A tryptophan stood out on the helical face of the target, a bacterial four-helix bundle protein, with tyrosines, small alanines and a few polar side chains making up much of the surrounding site.

Target sequence: MAVRKLESLDAWRVAQELAYQAYVLTLEQGLAKHFALIDQVRRASLSVPANIAEGYALGTTLQFLRCLKLALGSTVELKSHLAVLRRLPIRLDSDVNAVITLSDRVARMIIGLIRSLGCRPR

Starting binder, 70 residues: SFFDAFLEANDEAEELPFEFWRAVKRAMRNGEGDPEEAIRRYFELMAAGDAEALLRFLREFLARARRRRQ

Here is the predicted structure of the unmutated complex.
């Protein structure tokens, strides 16, 4: 329990940072008219830390694994939207590649948690 | 970072951000309150680095969320 709590808190902290950086990116003036893309980025990014937190709180390994897979899916979805955003012919002050890199880190942390939980004795 | 220092400075503070994200997810699922505004405010307070304001916001948000469930 203590090791799982620490690993889950670390993944959750980095997922929170990802969600923050993605949110700040949607405030860029160059994106103001792209309201559908802004909405999609915000929804995908907040789902990552929210699913980690909910899965941890539900109390069973099976429910936590289900929520972690949802969080991973949201992370991949976020990366997809960021790839679209990066290709827009707009001026951005933010470093979109840094946010994409952070999303890759979050995905690796979530995969690590899924593998760790899947290897535990019943 | 400010957030790591916030968590270490207050025992209660370790649980509140975790509870915040759970409550936000419930609010979005159930169509309750204004979860997008809550998220905006949360991130503004983190950017400002104001630990007391963040703690006060989290307590108030969670108290309101608990009242809705009663």
């Amino acid at each position: 329990m203590a090791v799982r709590k620490l690993e889950s808190l670390d993944a959750w902290r980095v997922a929170q940072e990802l969600a923050y950086q993605a949110y700040v990116l949607t405030l860029e003036q160059g994106l103001a008219k792209h309201f559908a893309l802004i909405d999609q980025v915000r929804r995908a990014s907040l789902s990552v830390p929210a699913n980690i937190a909910e899965g941890y709180a539900l109390g069973t390994t099976l429910q936590f694994l289900r929520c972690l897979k949802l969080a991973l899916g949201s992370t991949v979805e976020l990366k997809s939207h960021l790839a679209v955003l990066r290709r827009l012919p707009i001026r951005l002050d933010s470093d979109v590649n840094a946010v994409i890199t952070l999303s890759d880190r979050v995905a690796r942390m979530i995969i690590g948690l899924i593998r760790s939980l899947g290897c535990r004795p019943r | 970072s400010f957030f790591d220092a916030f968590l270490e400075a207050n025992d209660e503070a370790e649980e509140l951000p975790f509870e915040f994200w759970r409550a936000v997810k419930r609010a979005m699922r159930n169509g309750e309150g204004d979860p997008e505004e809550a998220i905006r405010r949360y991130f503004e307070l983190m950017a400002a680095g104001d630990a007391e304001a963040l703690l006060r916001f989290l307590r108030e948000f969670l108290a309101r969320a608990r009242r809705r469930r009663q």

That tryptophan, Trp12, met the binder's Phe3, Pro17, Phe18 and Trp21. The binder's second helix continued across target Ala50, Asn51 and Glu54, while its third faced target Tyr20, Tyr23 and Leu46. All structures here were computed, and every verdict on binding came from a prediction of the interface, not from a measurement. Each step mutated the working design, meaning the best binder up to that point.

The first step combined p.Leu7Glu and p.Phe43Tyr, and the modelled interface deteriorated sharply. Binder Leu7, in the first helix, had rested against target Arg13, and Phe43, in the third, against target Ala19, Tyr20 and Tyr23. The mutant could not be placed reliably. Both mutations brought polar groups into nonpolar contacts, so either could have been responsible.

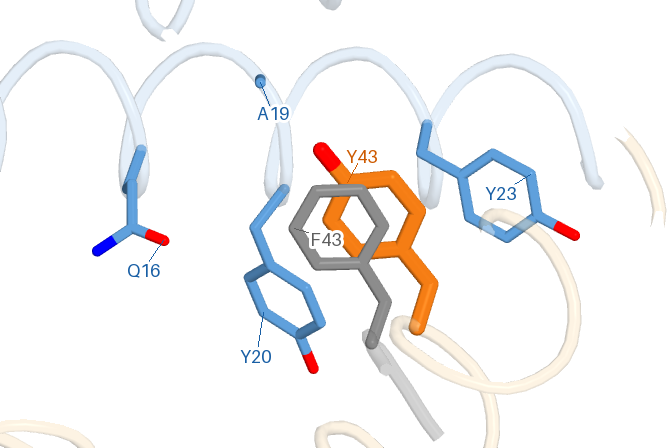
Binder p.Phe43Tyr near target Gln16, Ala19, Tyr20 and Tyr23, with the old side chain gray, the new one orange and target residues blue. The close-ups each come from a single predicted structure, whose polar contacts are dashed; only those that persist from model to model count as bonds in the text.

With p.Phe18Met, computed binding went up substantially. This second-helix methionine touched the same target residues as the phenylalanine had, Leu9, Trp12, Ala53 and Tyr56, and binder Phe43 now also reached target Leu46. A flexible hydrophobic chain may have fitted between the target's aromatics more comfortably than a rigid ring. This became the working design.

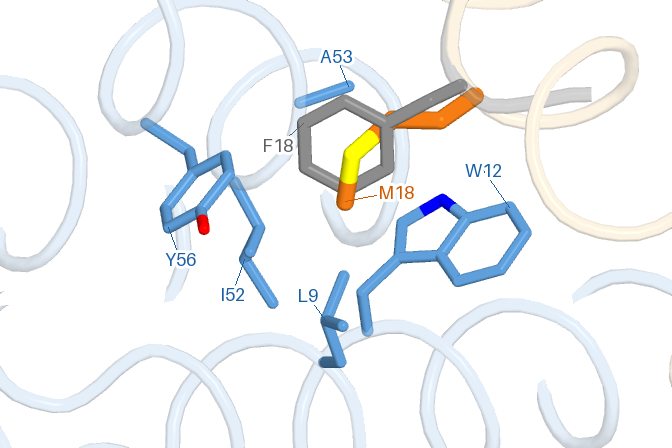
Binder p.Phe18Met among target Leu9, Trp12, Ile52, Ala53 and Tyr56.

Next came p.Phe43Ile, which ranked far worse. The binder's ring had spanned target Ala19, Tyr20, Tyr23 and Leu46, and without it no dependable binding arrangement emerged. Isoleucine is hydrophobic too, which suggested that the tyrosine patch needed the reach and flat face of phenylalanine.

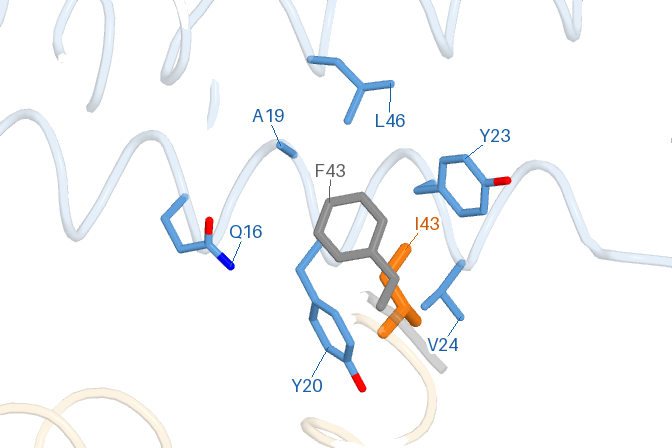
Binder p.Phe43Ile with target Gln16, Ala19, Tyr20, Tyr23, Val24 and Leu46.

Together, p.Ala9Pro, p.Met28Gln and p.Ala47Arg were predicted to be deleterious. Binder position 9 stayed off the target, Gln28 only grazed target Leu46, and Arg47 kept the alanine's contact with target Tyr20. Binder Leu7 let go of target Arg13, and Phe43 of target Leu46. Proline lacks the backbone NH that a helix relies on and may have disturbed the first helix, though its effect was not isolated.

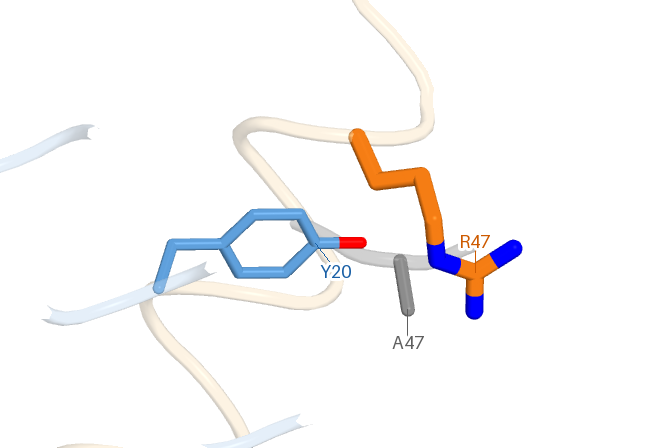
Binder p.Ala47Arg beside target Tyr20.

Computed binding fell steeply with p.Met18Ala, and the complex became too uncertain to interpret. A methyl group presumably could not fill the space among target Leu9, Trp12, Ala53 and Tyr56. Taken with the phenylalanine result, this argued for a side chain both sizeable and adaptable.

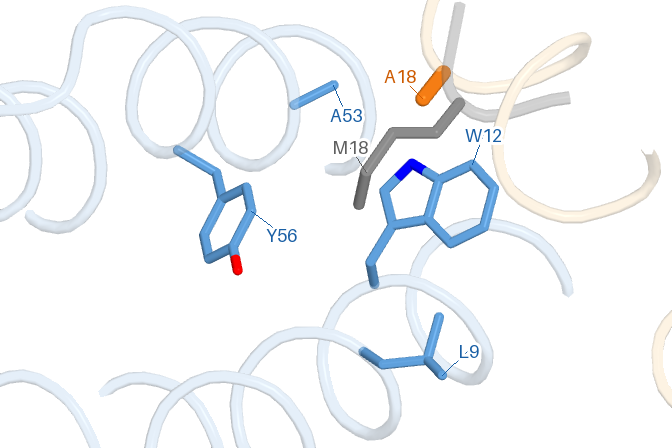
Binder p.Met18Ala with target Leu9, Trp12, Ala53 and Tyr56.

A step carrying p.Leu7Tyr, p.Lys25Arg and p.Ala47Phe ranked much lower. Binder Tyr7 kept the contacts with target Trp12 and Arg13 and added a hydrogen bond to Gln16, while binder Phe47 stayed against target Tyr20. In the second helix, Arg25 preserved the lysine's hydrogen bond to target Asn51 and salt bridge to Glu54, losing only its close packing with that glutamate. These contacts hardly explained so large a drop.

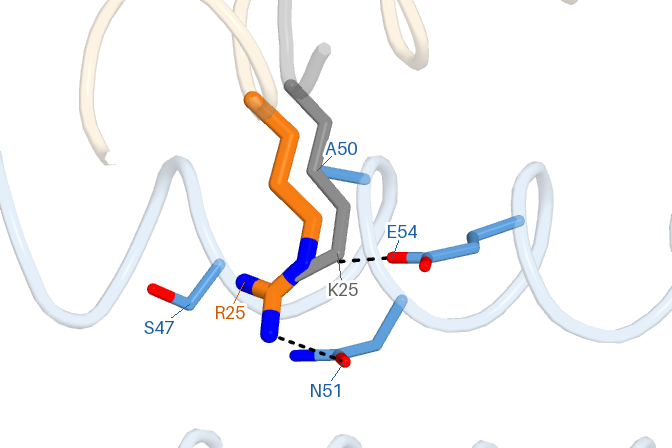
Binder p.Lys25Arg near target Ser47, Ala50, Asn51 and Glu54.

On its own, p.Lys25Val made the modelled interface deteriorate badly. Valine still touched target Ala50 but gave up the bond to Asn51 and all contact with Glu54. The lysine apparently did two jobs, laying its hydrocarbon stem over the surface and delivering an amino group to polar partners beyond a valine's reach.

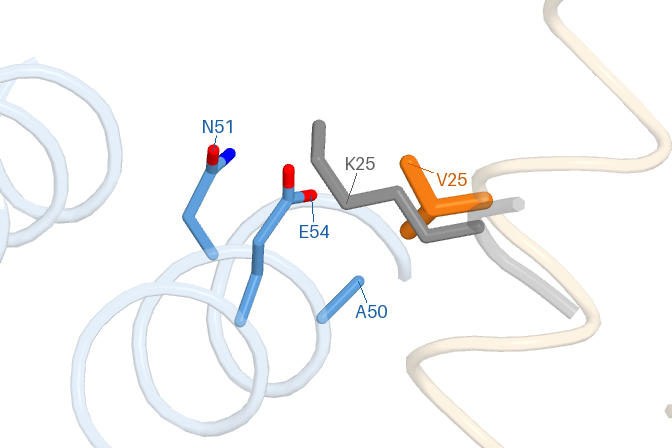
Binder p.Lys25Val facing target Ala50, Asn51 and Glu54.

The combination of p.Leu7Gln, p.Trp21Gly and p.Phe43Tyr was predicted to be strongly deleterious, and yielded no trustworthy complex. Binder Trp21 had covered target Trp12, Leu46, Pro49 and Ala50 and hydrogen-bonded to Gln16. Glycine would remove all of that and loosen the second helix. Still, the binder's contacts at positions 7 and 43 were altered too, so the tryptophan's share remained unknown.

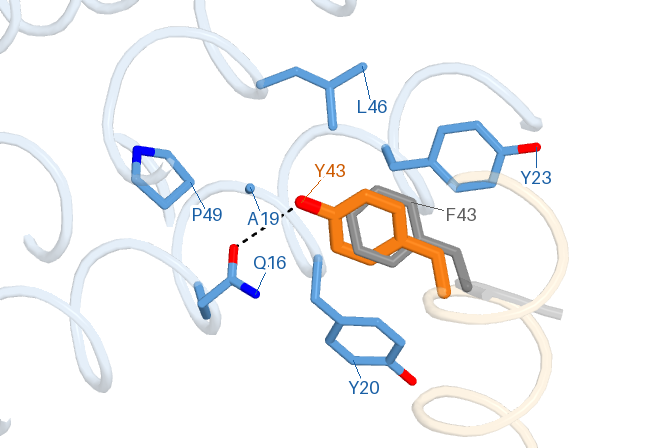
Binder p.Phe43Tyr with target Gln16, Ala19, Tyr20, Tyr23, Leu46 and Pro49.

Pairing p.Glu36Asp with p.Ala47Arg, both in the third helix, improved the modelled interface. Binder Asp36 formed a salt bridge with target Arg43, where the glutamate had held no lasting contact, and the long Arg47 extended past target Tyr20 to Leu27. Binder Met28 regained target Leu46 as Phe43 left it. Either mutation might have helped, although the arginine had earlier appeared in a losing combination. Both entered the working design.

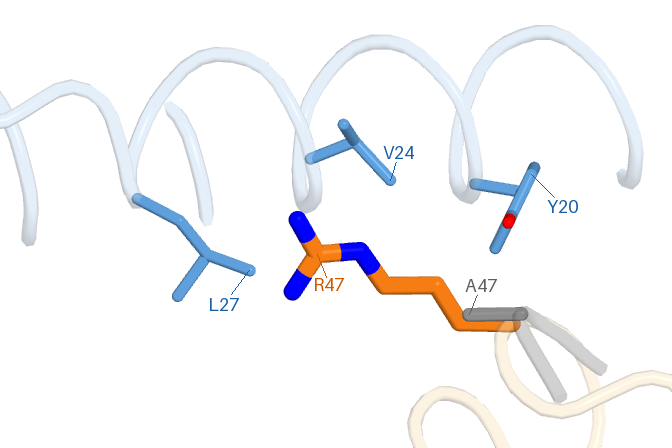
Binder p.Ala47Arg alongside target Tyr20, Val24 and Leu27.

The trio p.Pro17Ser, p.Glu19Arg and p.Met46Ala ranked higher and was carried forward. Binder Ser17 touched target Trp12 as the proline had, and position 19 remained clear of the target. Ala46 merely brushed target Tyr20, whereas the methionine had lain against both Gln16 and Tyr20.

Binder Phe3 moved from target Trp12 to Tyr20, binder Ser1 hydrogen-bonded to target Glu17, and binder Glu8 paired with target Arg13, although Lys25 lost its salt bridge to target Glu54. Trimming the methionine may have let the first helix settle differently, but no mutation could be credited individually.

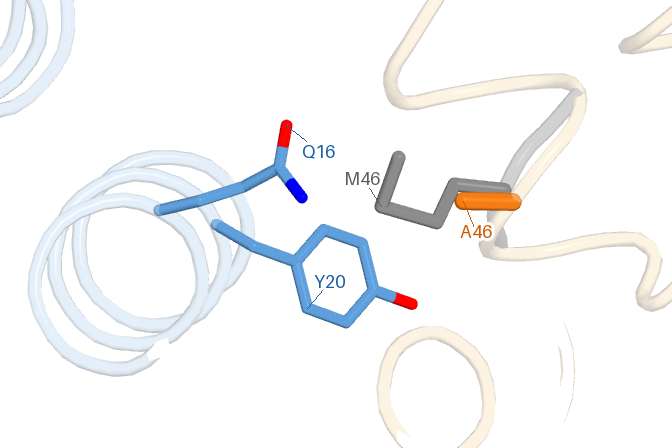
Binder p.Met46Ala next to target Gln16 and Tyr20.

The mutation p.Ile39Met was predicted to be neutral and was not kept. This third-helix residue retained target Leu46 and added target Arg42, while binder Glu14 and Lys25 drew against target Trp12 and Asn51, respectively. Either hydrophobic side chain seemed adequate here.

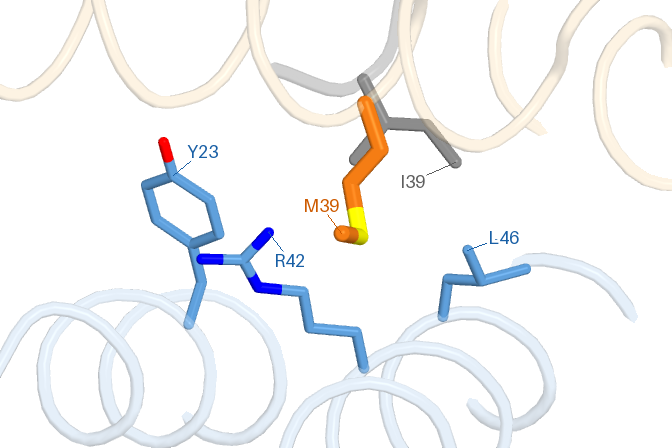
Binder p.Ile39Met near target Tyr23, Arg42 and Leu46.

With p.Ala9Pro and p.Lys25Leu, the design ranked far lower. Binder Leu25 covered target Ala50, Asn51 and Glu54 but could not hydrogen-bond to the asparagine. Pro9 made no contact, and binder Glu44 and Arg47 lost target Tyr23 and Leu27, respectively. A new salt bridge from binder Arg22 to target Glu54 was among the gains that failed to compensate. Both the missing amino group and a strained helix were plausible causes.

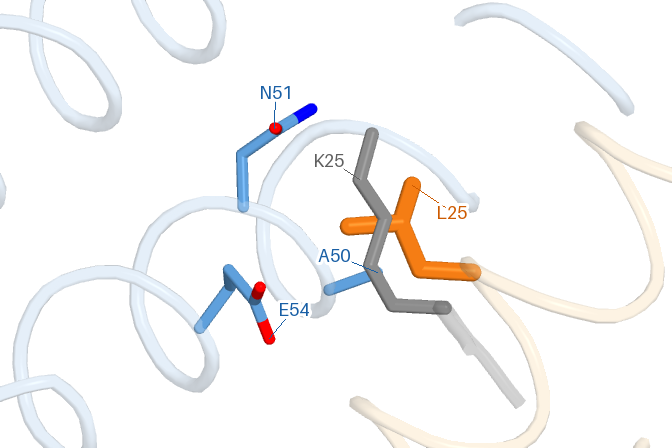
Binder p.Lys25Leu against target Ala50, Asn51 and Glu54.

Computed binding held about level with p.Glu14Thr, so the working design stayed as it was. The glutamate, in the second helix, had touched target Leu9 and formed a salt bridge with Arg13, whereas threonine only skimmed Leu9 and Trp12. Binder Glu8 also parted from target Arg13, suggesting that these ion pairs contributed little.

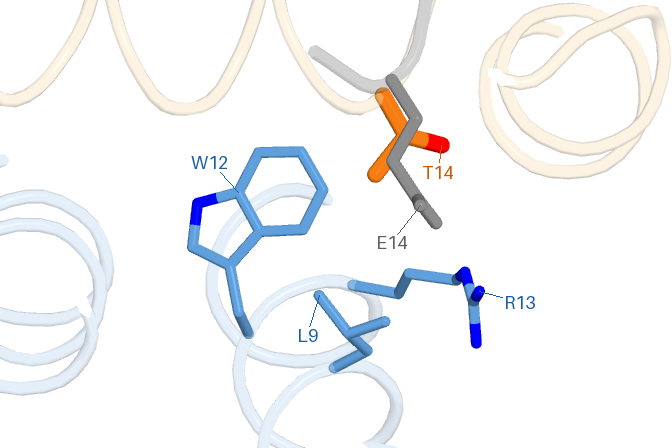
Binder p.Glu14Thr with target Leu9, Trp12 and Arg13.

Introducing p.Ser17Ala and p.Val24Leu left the ranking essentially unchanged, and neither was retained. Binder Ala17 met target Trp12 just as serine had, so the hydroxyl appeared dispensable. Position 24, also in the second helix, stayed out of the interface with either side chain.

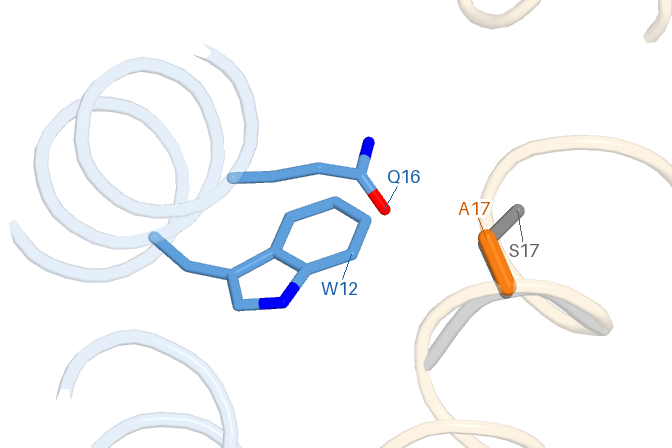
Binder p.Ser17Ala beside target Trp12 and Gln16.

The modelled interface deteriorated markedly under p.Ala9Pro with p.Met28Gln. Binder Gln28 still lay on target Leu46, but offered a polar amide to a hydrophobic partner. Pro9 again made no contact, while its neighbours Leu7 and Glu8 both lost target Arg13, consistent with a disturbed first helix. At target Glu54, binder Lys25 regained its salt bridge and Arg29 lost one. The two mutations could not be disentangled.

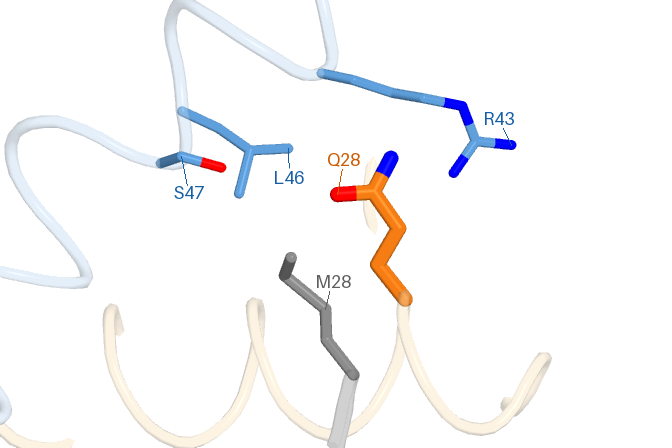
Binder p.Met28Gln near target Arg43, Leu46 and Ser47.

Combining p.Ala9Pro, p.Val24Leu and p.Lys25Leu sent computed binding down. Binder Leu25 again forfeited the hydrogen bond to target Asn51, Leu24 remained away from the target, and Pro9 made glancing contact with target Leu9. Binder Leu7 came off target Trp12 and Arg13, and Glu8 lost its salt bridge. The drop was milder than without Leu24, for reasons the contacts did not reveal.

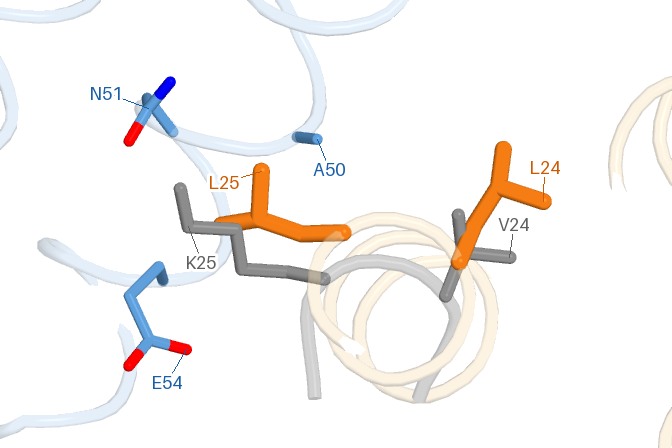
Binder p.Lys25Leu and p.Val24Leu with target Ala50, Asn51 and Glu54.

The set p.Arg22Asn, p.Asp36Glu and p.Phe43Val ranked much worse. Binder Arg22 had stretched over target Ala53, Glu54 and Ala57, which asparagine scarcely reached. Asp36 by now only grazed target Leu46, and Glu36 engaged nothing consistently. Val43 kept target Tyr20 and Tyr23 but lost Ala19, and binder Glu44 released Tyr23. This echoed the isoleucine result at position 43, though shortening the arginine may also have cost something.

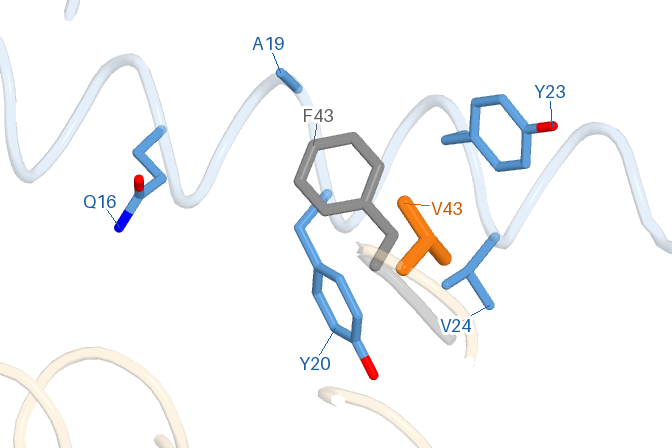
Binder p.Phe43Val with target Gln16, Ala19, Tyr20, Tyr23 and Val24.

A step with p.Phe3Gly, p.Asp36Tyr and p.Tyr42Leu was predicted to be deleterious. Binder Tyr36 gained a hydrogen bond to target Arg43 and leaned on both it and Leu46. However, Gly3 gave up the ring's contacts with target Gln16 and Tyr20, and Leu42 lost the tyrosine's packing and hydrogen bond at Gln16. Binder Ser1 and Leu7 also lost their partners. Removing the aromatics around Gln16 probably outweighed any gain.

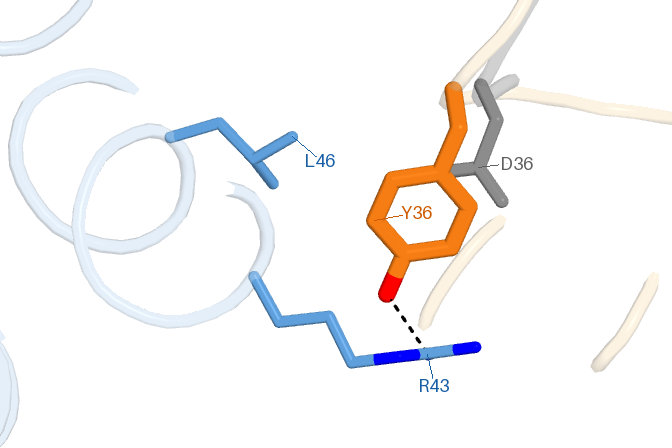
Binder p.Asp36Tyr beside target Arg43 and Leu46.

The best design overall carried p.Pro17Ser, p.Phe18Met, p.Glu19Arg, p.Glu36Asp, p.Met46Ala and p.Ala47Arg. It ranked far better than the starting binder, and its interface was predicted with confidence.

Final sequence: SFFDAFLEANDEAEELSMRFWRAVKRAMRNGEGDPDEAIRRYFELARAGDAEALLRFLREFLARARRRRQ

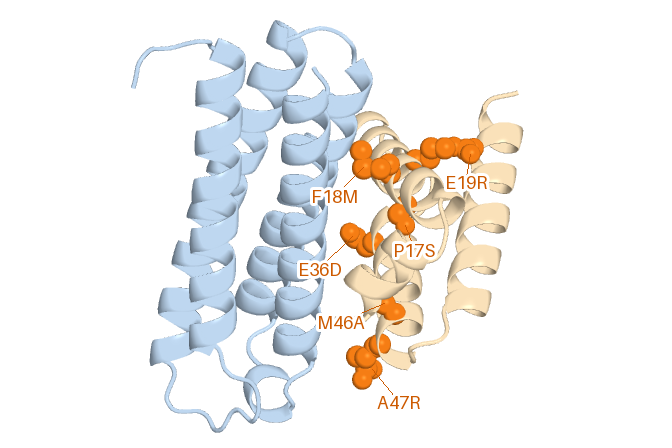
The whole final complex, with the target pale blue, the binder pale orange and side chains that differ from the start as orange spheres.

The predictions favored three binder residues most clearly: a flexible, hydrophobic Met18 against target Trp12, Ala53 and Tyr56; an aromatic Phe43 against target Ala19, Tyr20 and Tyr23; and a long, polar-tipped Lys25 crossing target Ala50 to Asn51 and Glu54. On evidence from combined mutations only, they also favored the large Trp21 between target Trp12 and Leu46, aromatic Phe3 and Tyr42 around target Gln16, hydrophobic Leu7 and Met28, long arginines at 22 and 47, and a small residue at 46. Binder positions 14, 17, 24 and 39 tolerated the substitutions tried.

The predictions disfavored shrinking position 18, branched aliphatic residues at 25 or 43, and every combination that put proline into the first helix. Extra contacts alone were a poor guide. This target appeared to want closely fitted side chains on its tryptophan and tyrosine patches, held by intact helices, with a lysine reaching its asparagine.